Interviewer: A lone arginine stands out on a helical patch of the target, among acidic and small residues. What proteins are we looking at?

Designer: The target is a Streptomyces GCN5 N-acetyltransferase, and the binder is a 67-residue miniprotein. All structures and binding changes here are computed, with a structure prediction model rating each variant's interface.

Interviewer: The target sequence is: MIIEPRTVAPGVVLRLATLDDAAGLARAYSENRDHLRPWEPHRAPEFFTAEGQTARLGELTALRREGRMVPWVLDDEREGIVGIVNLSNIVRGAFQSGSLGYWVAARRAGRGLATAAVTAVCRAAADDLGMHRVEAGTVIANAASQRVLEKCGFERFGTARNYLHIDGAWRDHYLFQRILHDREPR

The starting binder is: MRLRFRKEGKKMWFEDENGRRVPPEEYEKYYSKLPPDYVEVLRKLNPKSPFFKNLMELFLKQEGYEI

This is the structural model for those sequences.
């Protein structure tokens, strides 16, 4: 499965994560920890280290080989990693669906980068991965994420009470999906 | 070639099919069936760390080693 890098903003490339990204991911997560805290599950301290990210990338490599996960980074030529997009929980057969997760650095928020990145990943999901559907959940209070998903053609289809434990509590989420194509499953 | 993964509290180690604890310097002989990218991950991690041992078990199981 070949998934090519794509320029999604001036100087910013969406590309598959590699083992060499461990230090950059540790830095990017550490620098954006307060920005992400209201919207992301708790992470143990090791998550914010290069060794922890190396181990995580190893786990993601195994999941990608099984066709269950595809991890991307947003790589700025001057600033390094400024965000991520993941397709996870990929299931084939009659379902042909996966779950989307993403974030962009605080200093890049509100500037169209997340919308461009999610759009590019949905195109890759349809064209390179042959997926029928992508879903995403967002904390109800996260209006910015809801706007990004809506701009990318996602539609809300449900509300999940107490869906994930985030920032000290079980948080309600809106659930969104985007249907990518109507071709028959292989 | 069989390994057994053992865990007691925070301690983790591997035993061979005879029950002998396999020391870190012998881990590379178990890499022969692993893809190069998995071997690269293991070589970047401290072999004494929980990260290494959990990933080595995962990779070997995924590639069909009996653990």
């Amino acid at each position: 499965m070949i998934i090519e890098p794509r320029t999604v903003a001036p100087g910013v490339v969406l590309r598959l994560a590699t083992l060499d990204d461990a230090a950059g991911l540790a830095r990017a997560y550490s620098e954006n920890r307060d920005h992400l805290r209201p919207w992301e599950p708790h992470r143990a301290p090791e998550f914010f280290t290069a060794e922890g990210q190396t181990a995580r990338l190893g786990e993601l490599t195994a999941l990608r080989r099984e066709g269950r996960m595809v991890p991307w980074v947003l790589d700025d030529e001057r600033e390094g990693i400024v965000g991520i997009v993941n397709l996870s929980n990929i299931v084939r057969g009659a379902f042909q669906s996966g779950s989307l997760g993403y974030w962009v650095a605080a200093r890049r928020a509100g500037r169209g980068l997340a919308t461009a990145a999610v759009t590019a990943v949905c195109r890759a999901a349809a064209d390179d991965l042959g997926m029928h559907r992508v879903e995403a959940g967002t904390v109800i209070a996260n209006a910015a994420s809801q706007r990004v998903l809506e701009k990318c053609g996602f539609e809300r289809f449900g509300t999940a009470r107490n869906y994930l434990h985030i920032d000290g509590a079980w948080r309600d989420h809106y659930l969104f999906q985007r249907i990518l194509h109507d071709r028959e499953p292989r | 070639m069989r390994l057994r993964f053992r865990k007691e509290g925070k301690k983790m180690w591997f035993e061979d099919e005879n029950g002998r604890r396999v020391p870190p310097e012998e881990y590379e002989k178990y890499y022969s069936k692993l893809p190069p990218d998995y071997v690269e991950v293991l070589r970047k991690l401290n072999p004494k760390s929980p990260f290494f041992k959990n990933l080595m078990e995962l990779f070997l199981k995924q590639e069909g080693y009996e653990i």

How do they meet?

Designer: The arginine is target R65. The binder's second helix runs from there toward target L19, while its third lies along target residues from E51 to E66.

Interviewer: What does D37S+Y38K do in the second helix?

Designer: It scores far below the start. Binder D37 forms a salt bridge with target R65, and Y38 rests against target T61, A62 and R65. The variant has no reliable pose, but losing an acid and placing a positive lysine beside the arginine could both hurt.

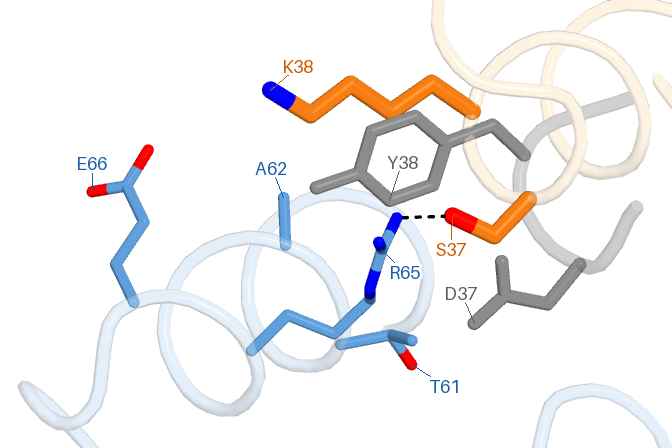
Binder D37S+Y38K near target T61, A62, R65 and E66, with old side chains gray, new ones orange and target residues blue. Here and below, any dashes link polar atoms that lie close in one sampled model; the text counts only contacts that most of the models share.

Interviewer: And P35Q+F59L?

Designer: Predicted affinity decreases sharply, and the binder's placement becomes uncertain. In the start, loop residue P35 leans on target R65, and third-helix F59 covers target G58 and A62. Glutamine may loosen the loop, and leucine may cover those small residues less well, but their effects can't be separated.

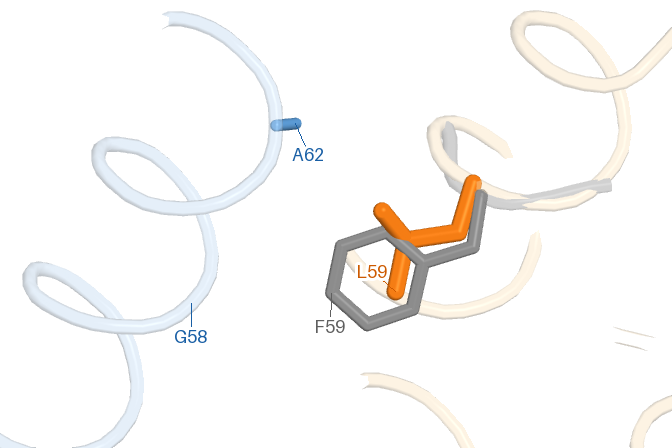
Binder F59L near target G58 and A62, with the variant laid onto the earlier design's pose.

Interviewer: What about E40H?

Designer: It is predicted to be deleterious. Binder E40, in the second helix, touches target L19 and sits near the like-charged target D20. Histidine should ease that repulsion, yet no dependable pose emerges. Perhaps glutamate's flexible stem fits the leucine better than a ring does.

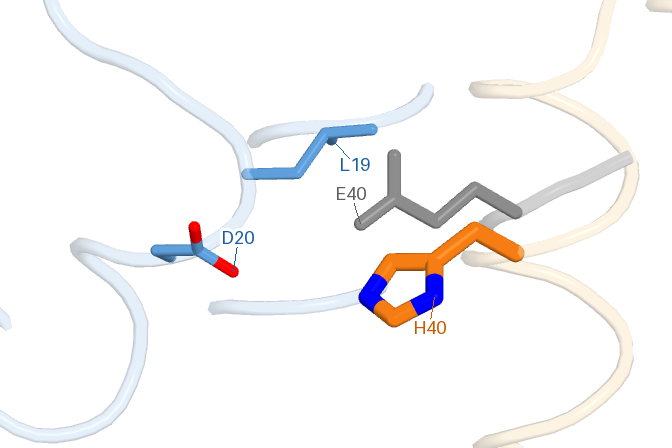
Binder E40H near target L19 and D20.

Interviewer: How does F51A fare in the third helix?

Designer: It scores above the start and becomes the best design so far. Binder F51 lies across target E46, E51, G52 and A55, whereas alanine only grazes A55. Meanwhile, binder K44 shifts from target L19 to T54, and binder L58 reaches target A62. Removing the ring may let the helices settle differently.

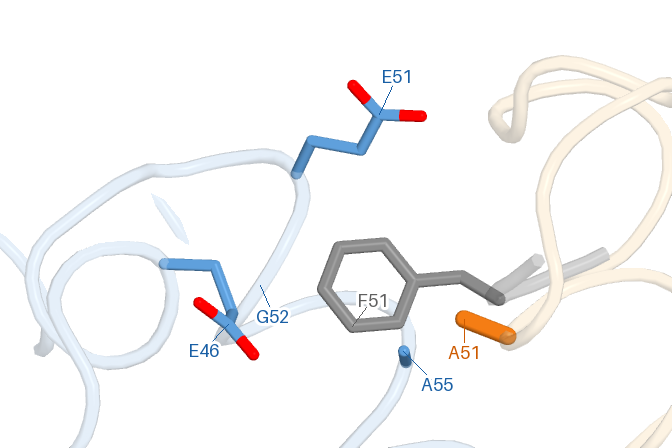
Binder F51A near target E46, E51, G52 and A55.

Interviewer: Keeping A51, what comes of D37E+Y38F?

Designer: Predicted affinity increases, making this the best design so far. Binder E37 keeps the salt bridge to target R65, and its longer chain also lies against T61 and R65. F38 keeps tyrosine's partners without the hydroxyl.

Elsewhere, binder E63 gains a salt bridge to R65 and K44 returns to target L19. Binder L58 leaves target A62, and hydrogen bonds are lost from binder N46 to target E51 and from binder Q62 to target E66. Better enclosure of the arginine may explain the gain, though neither mutation can be credited alone.

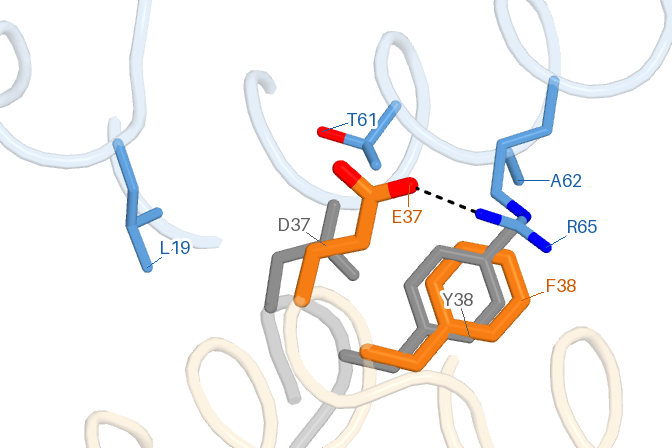
Binder D37E+Y38F near target L19, T61, A62 and R65.

Interviewer: From there, what about E37A+E40D?

Designer: The predicted effect is strongly negative. Binder A37 loses the salt bridge and packing with target R65 and hardly reaches T61. D40 only brushes target L19. Both side chains are shorter, so the helix probably loses its hold at both spots.

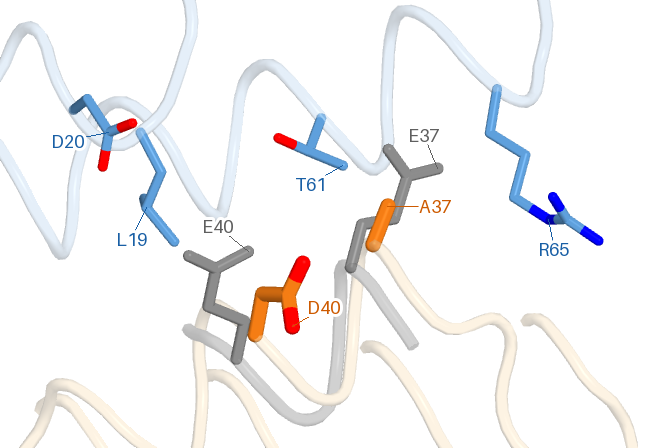
Binder E37A+E40D near target L19, D20, T61 and R65.

Interviewer: And F38D+Q62H?

Designer: That scores far below the best design so far, with no trustworthy pose. Binder F38 covers target T61, A62 and R65, a surface that a small, charged aspartate is unlikely to suit. Third-helix Q62 touches target A62 and E66 and hydrogen-bonds to the A62 backbone, which histidine may not manage. Either loss could be responsible.

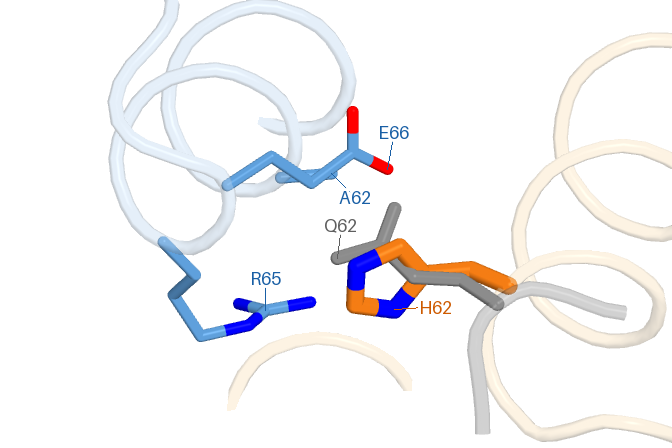
Binder Q62H near target A62, R65 and E66.

Interviewer: What happens with N46Q+A51F?

Designer: The pair is predicted to be beneficial and is carried forward in the best design so far. Where alanine just grazes target A55, binder F51 again spans target E46, E51, G52 and A55. Loop position 46 has no steady contact before or after, but nearby binder S49 gains a hydrogen bond to target E51. Binder L55 loses touch with target E59.

Since removing this same ring helps the starting design, its value probably depends on its surroundings, which now include E37, F38 and Q46.

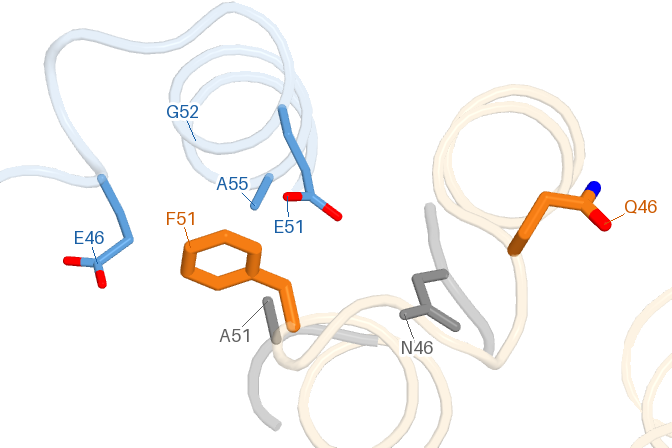
Binder N46Q+A51F near target E46, E51, G52 and A55.

Interviewer: How about K53Y, in the third helix?

Designer: Predicted affinity decreases steeply. Neither side chain has a lasting contact with the target, and binder L55 even regains target E59, so the contacts don't explain it. Losing a positive charge against an acidic site is one possibility.

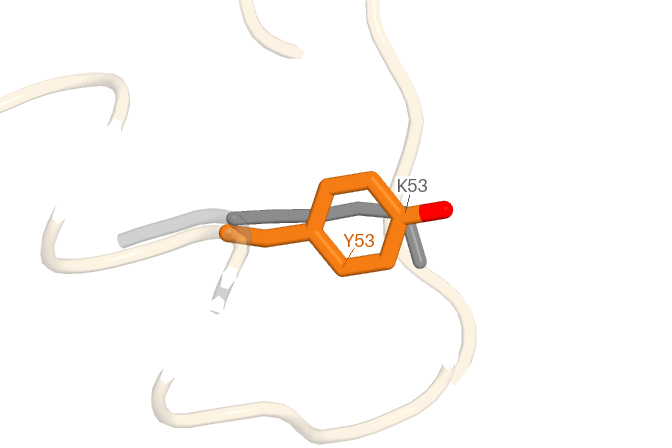
Binder K53Y, with no target residue close enough to draw.

Interviewer: And V22I, in a loop?

Designer: It scores below the best design so far. Neither valine nor the slightly larger isoleucine engages the target, and again binder L55 picks up target E59. Any cause is presumably indirect.

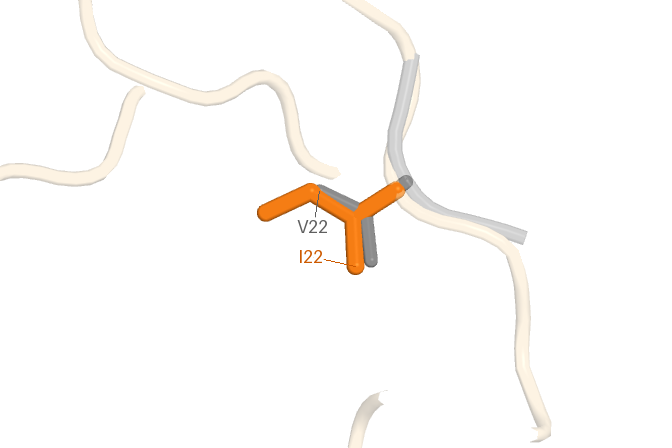
Binder V22I, with no target residue within drawing range.

Interviewer: What does N54P+M56L do?

Designer: It is predicted to be about neutral, so the best design so far stands. Both third-helix positions lack steady target contacts before and after, while binder L58 comes to touch target E59. Proline often disrupts helices, but may be tolerated this near the start of one.

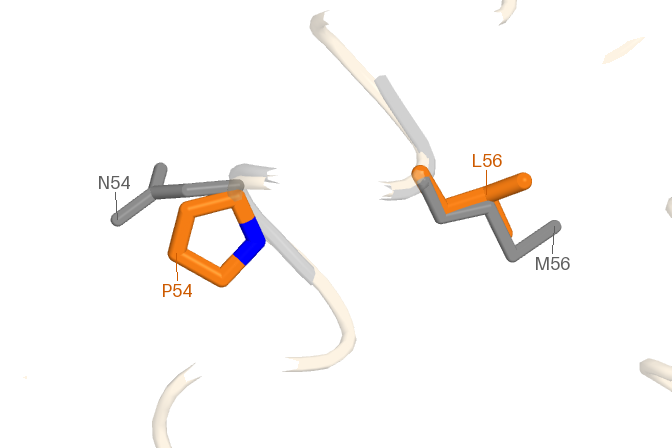
Binder N54P+M56L, with no target residue close enough to show.

Interviewer: And M56L alone?

Designer: Its predicted effect is strongly negative, and the pose becomes unreliable. Binder M56 has no stable target contact to lose, so it may support the binder's own fold. The comparison suggests that P54 compensates for the leucine, though the contacts don't show how.

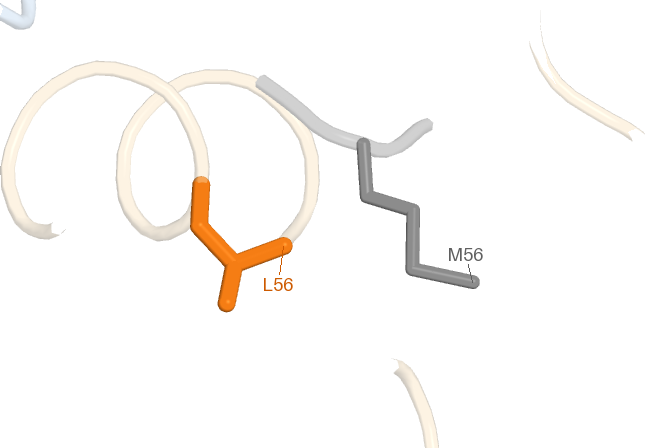
Binder M56L laid onto the earlier design's pose, with no target residue near enough to draw.

Interviewer: What about F5Y+K53Y?

Designer: It scores below the best design so far, though by less than K53Y alone. Position 5, in the binder's first strand, and position 53 stay out of steady contact with the target, and binder L55 again meets target E59. The added hydroxyl at 5 may soften the loss, for reasons the interface doesn't reveal.

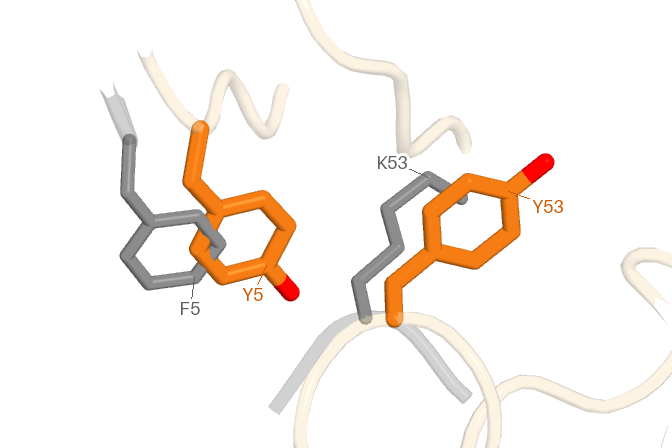
Binder F5Y+K53Y, with no target residue in drawing range.

Interviewer: And V22I+M56L?

Designer: The combination is predicted to be highly deleterious, leaving no convincing pose. Neither original binder residue holds the target directly, but the result agrees with each mutation's loss on its own.

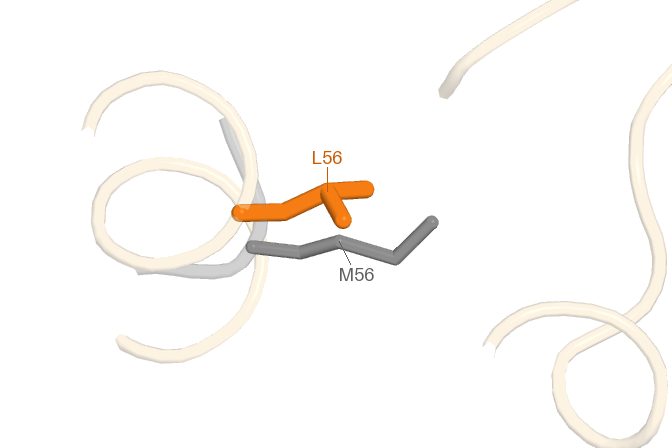
Binder M56L from this pair, laid onto the earlier design's pose, with no target residue close enough to draw.

Interviewer: How does F38Y+F51E fare?

Designer: Predicted affinity decreases greatly, and the binder can't be placed with confidence. Binder F38 rests on target T61, A62 and R65, as tyrosine does in the start. Suspicion therefore falls more on F51E, which swaps a ring beside target E46 and E51 for a like charge, although no design isolates it.

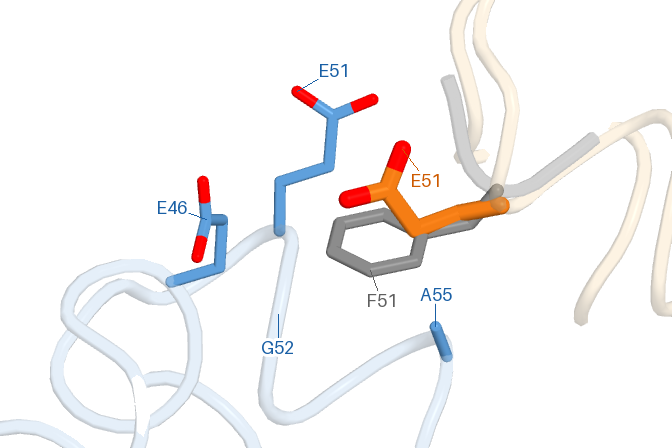
Binder F51E near target E46, E51, G52 and A55.

Interviewer: Which design is best overall?

Designer: The one carrying D37E+Y38F+N46Q, with phenylalanine back at 51. It scores far above the start and has a confidently predicted interface.

Its sequence is: MRLRFRKEGKKMWFEDENGRRVPPEEYEKYYSKLPPEFVEVLRKLQPKSPFFKNLMELFLKQEGYEI

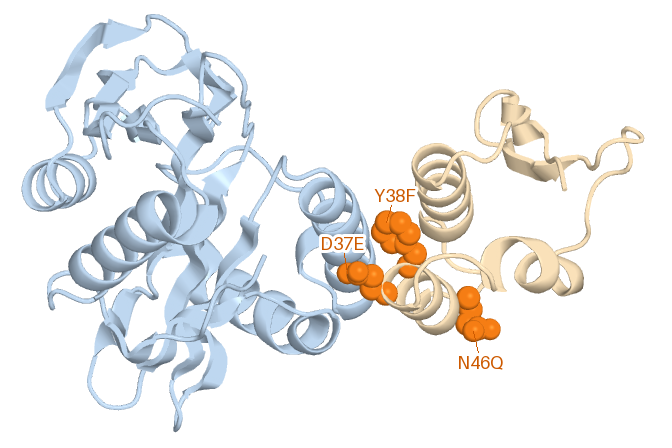
The final complex, with the target pale blue, the binder pale orange and side chains that differ from the start as orange spheres.

Interviewer: So what does this target want from a binder?

Designer: The predictions favor surrounding target R65 with glutamates at binder 37 and 63, plus packing from P35 and an aromatic ring at 38. The small target residues G52, A55, G58 and A62 leave room for hydrophobic side chains, supplied by binder V41, F51, L55 and F59, although the benefit of F51 depends on context. Binder E40, V41 and K44 cover target L19, and L45 meets target T54. Binder S49 and Q62 add hydrogen bonds to target E51 and the A62 backbone.

The predictions disfavor designs that replace the rings at binder 38 or 51 with charges, shorten the acids at 37 and 40 together, or put histidine at 40. They also favor keeping binder V22, K53 and M56, which appear to matter without any steady contact with the target.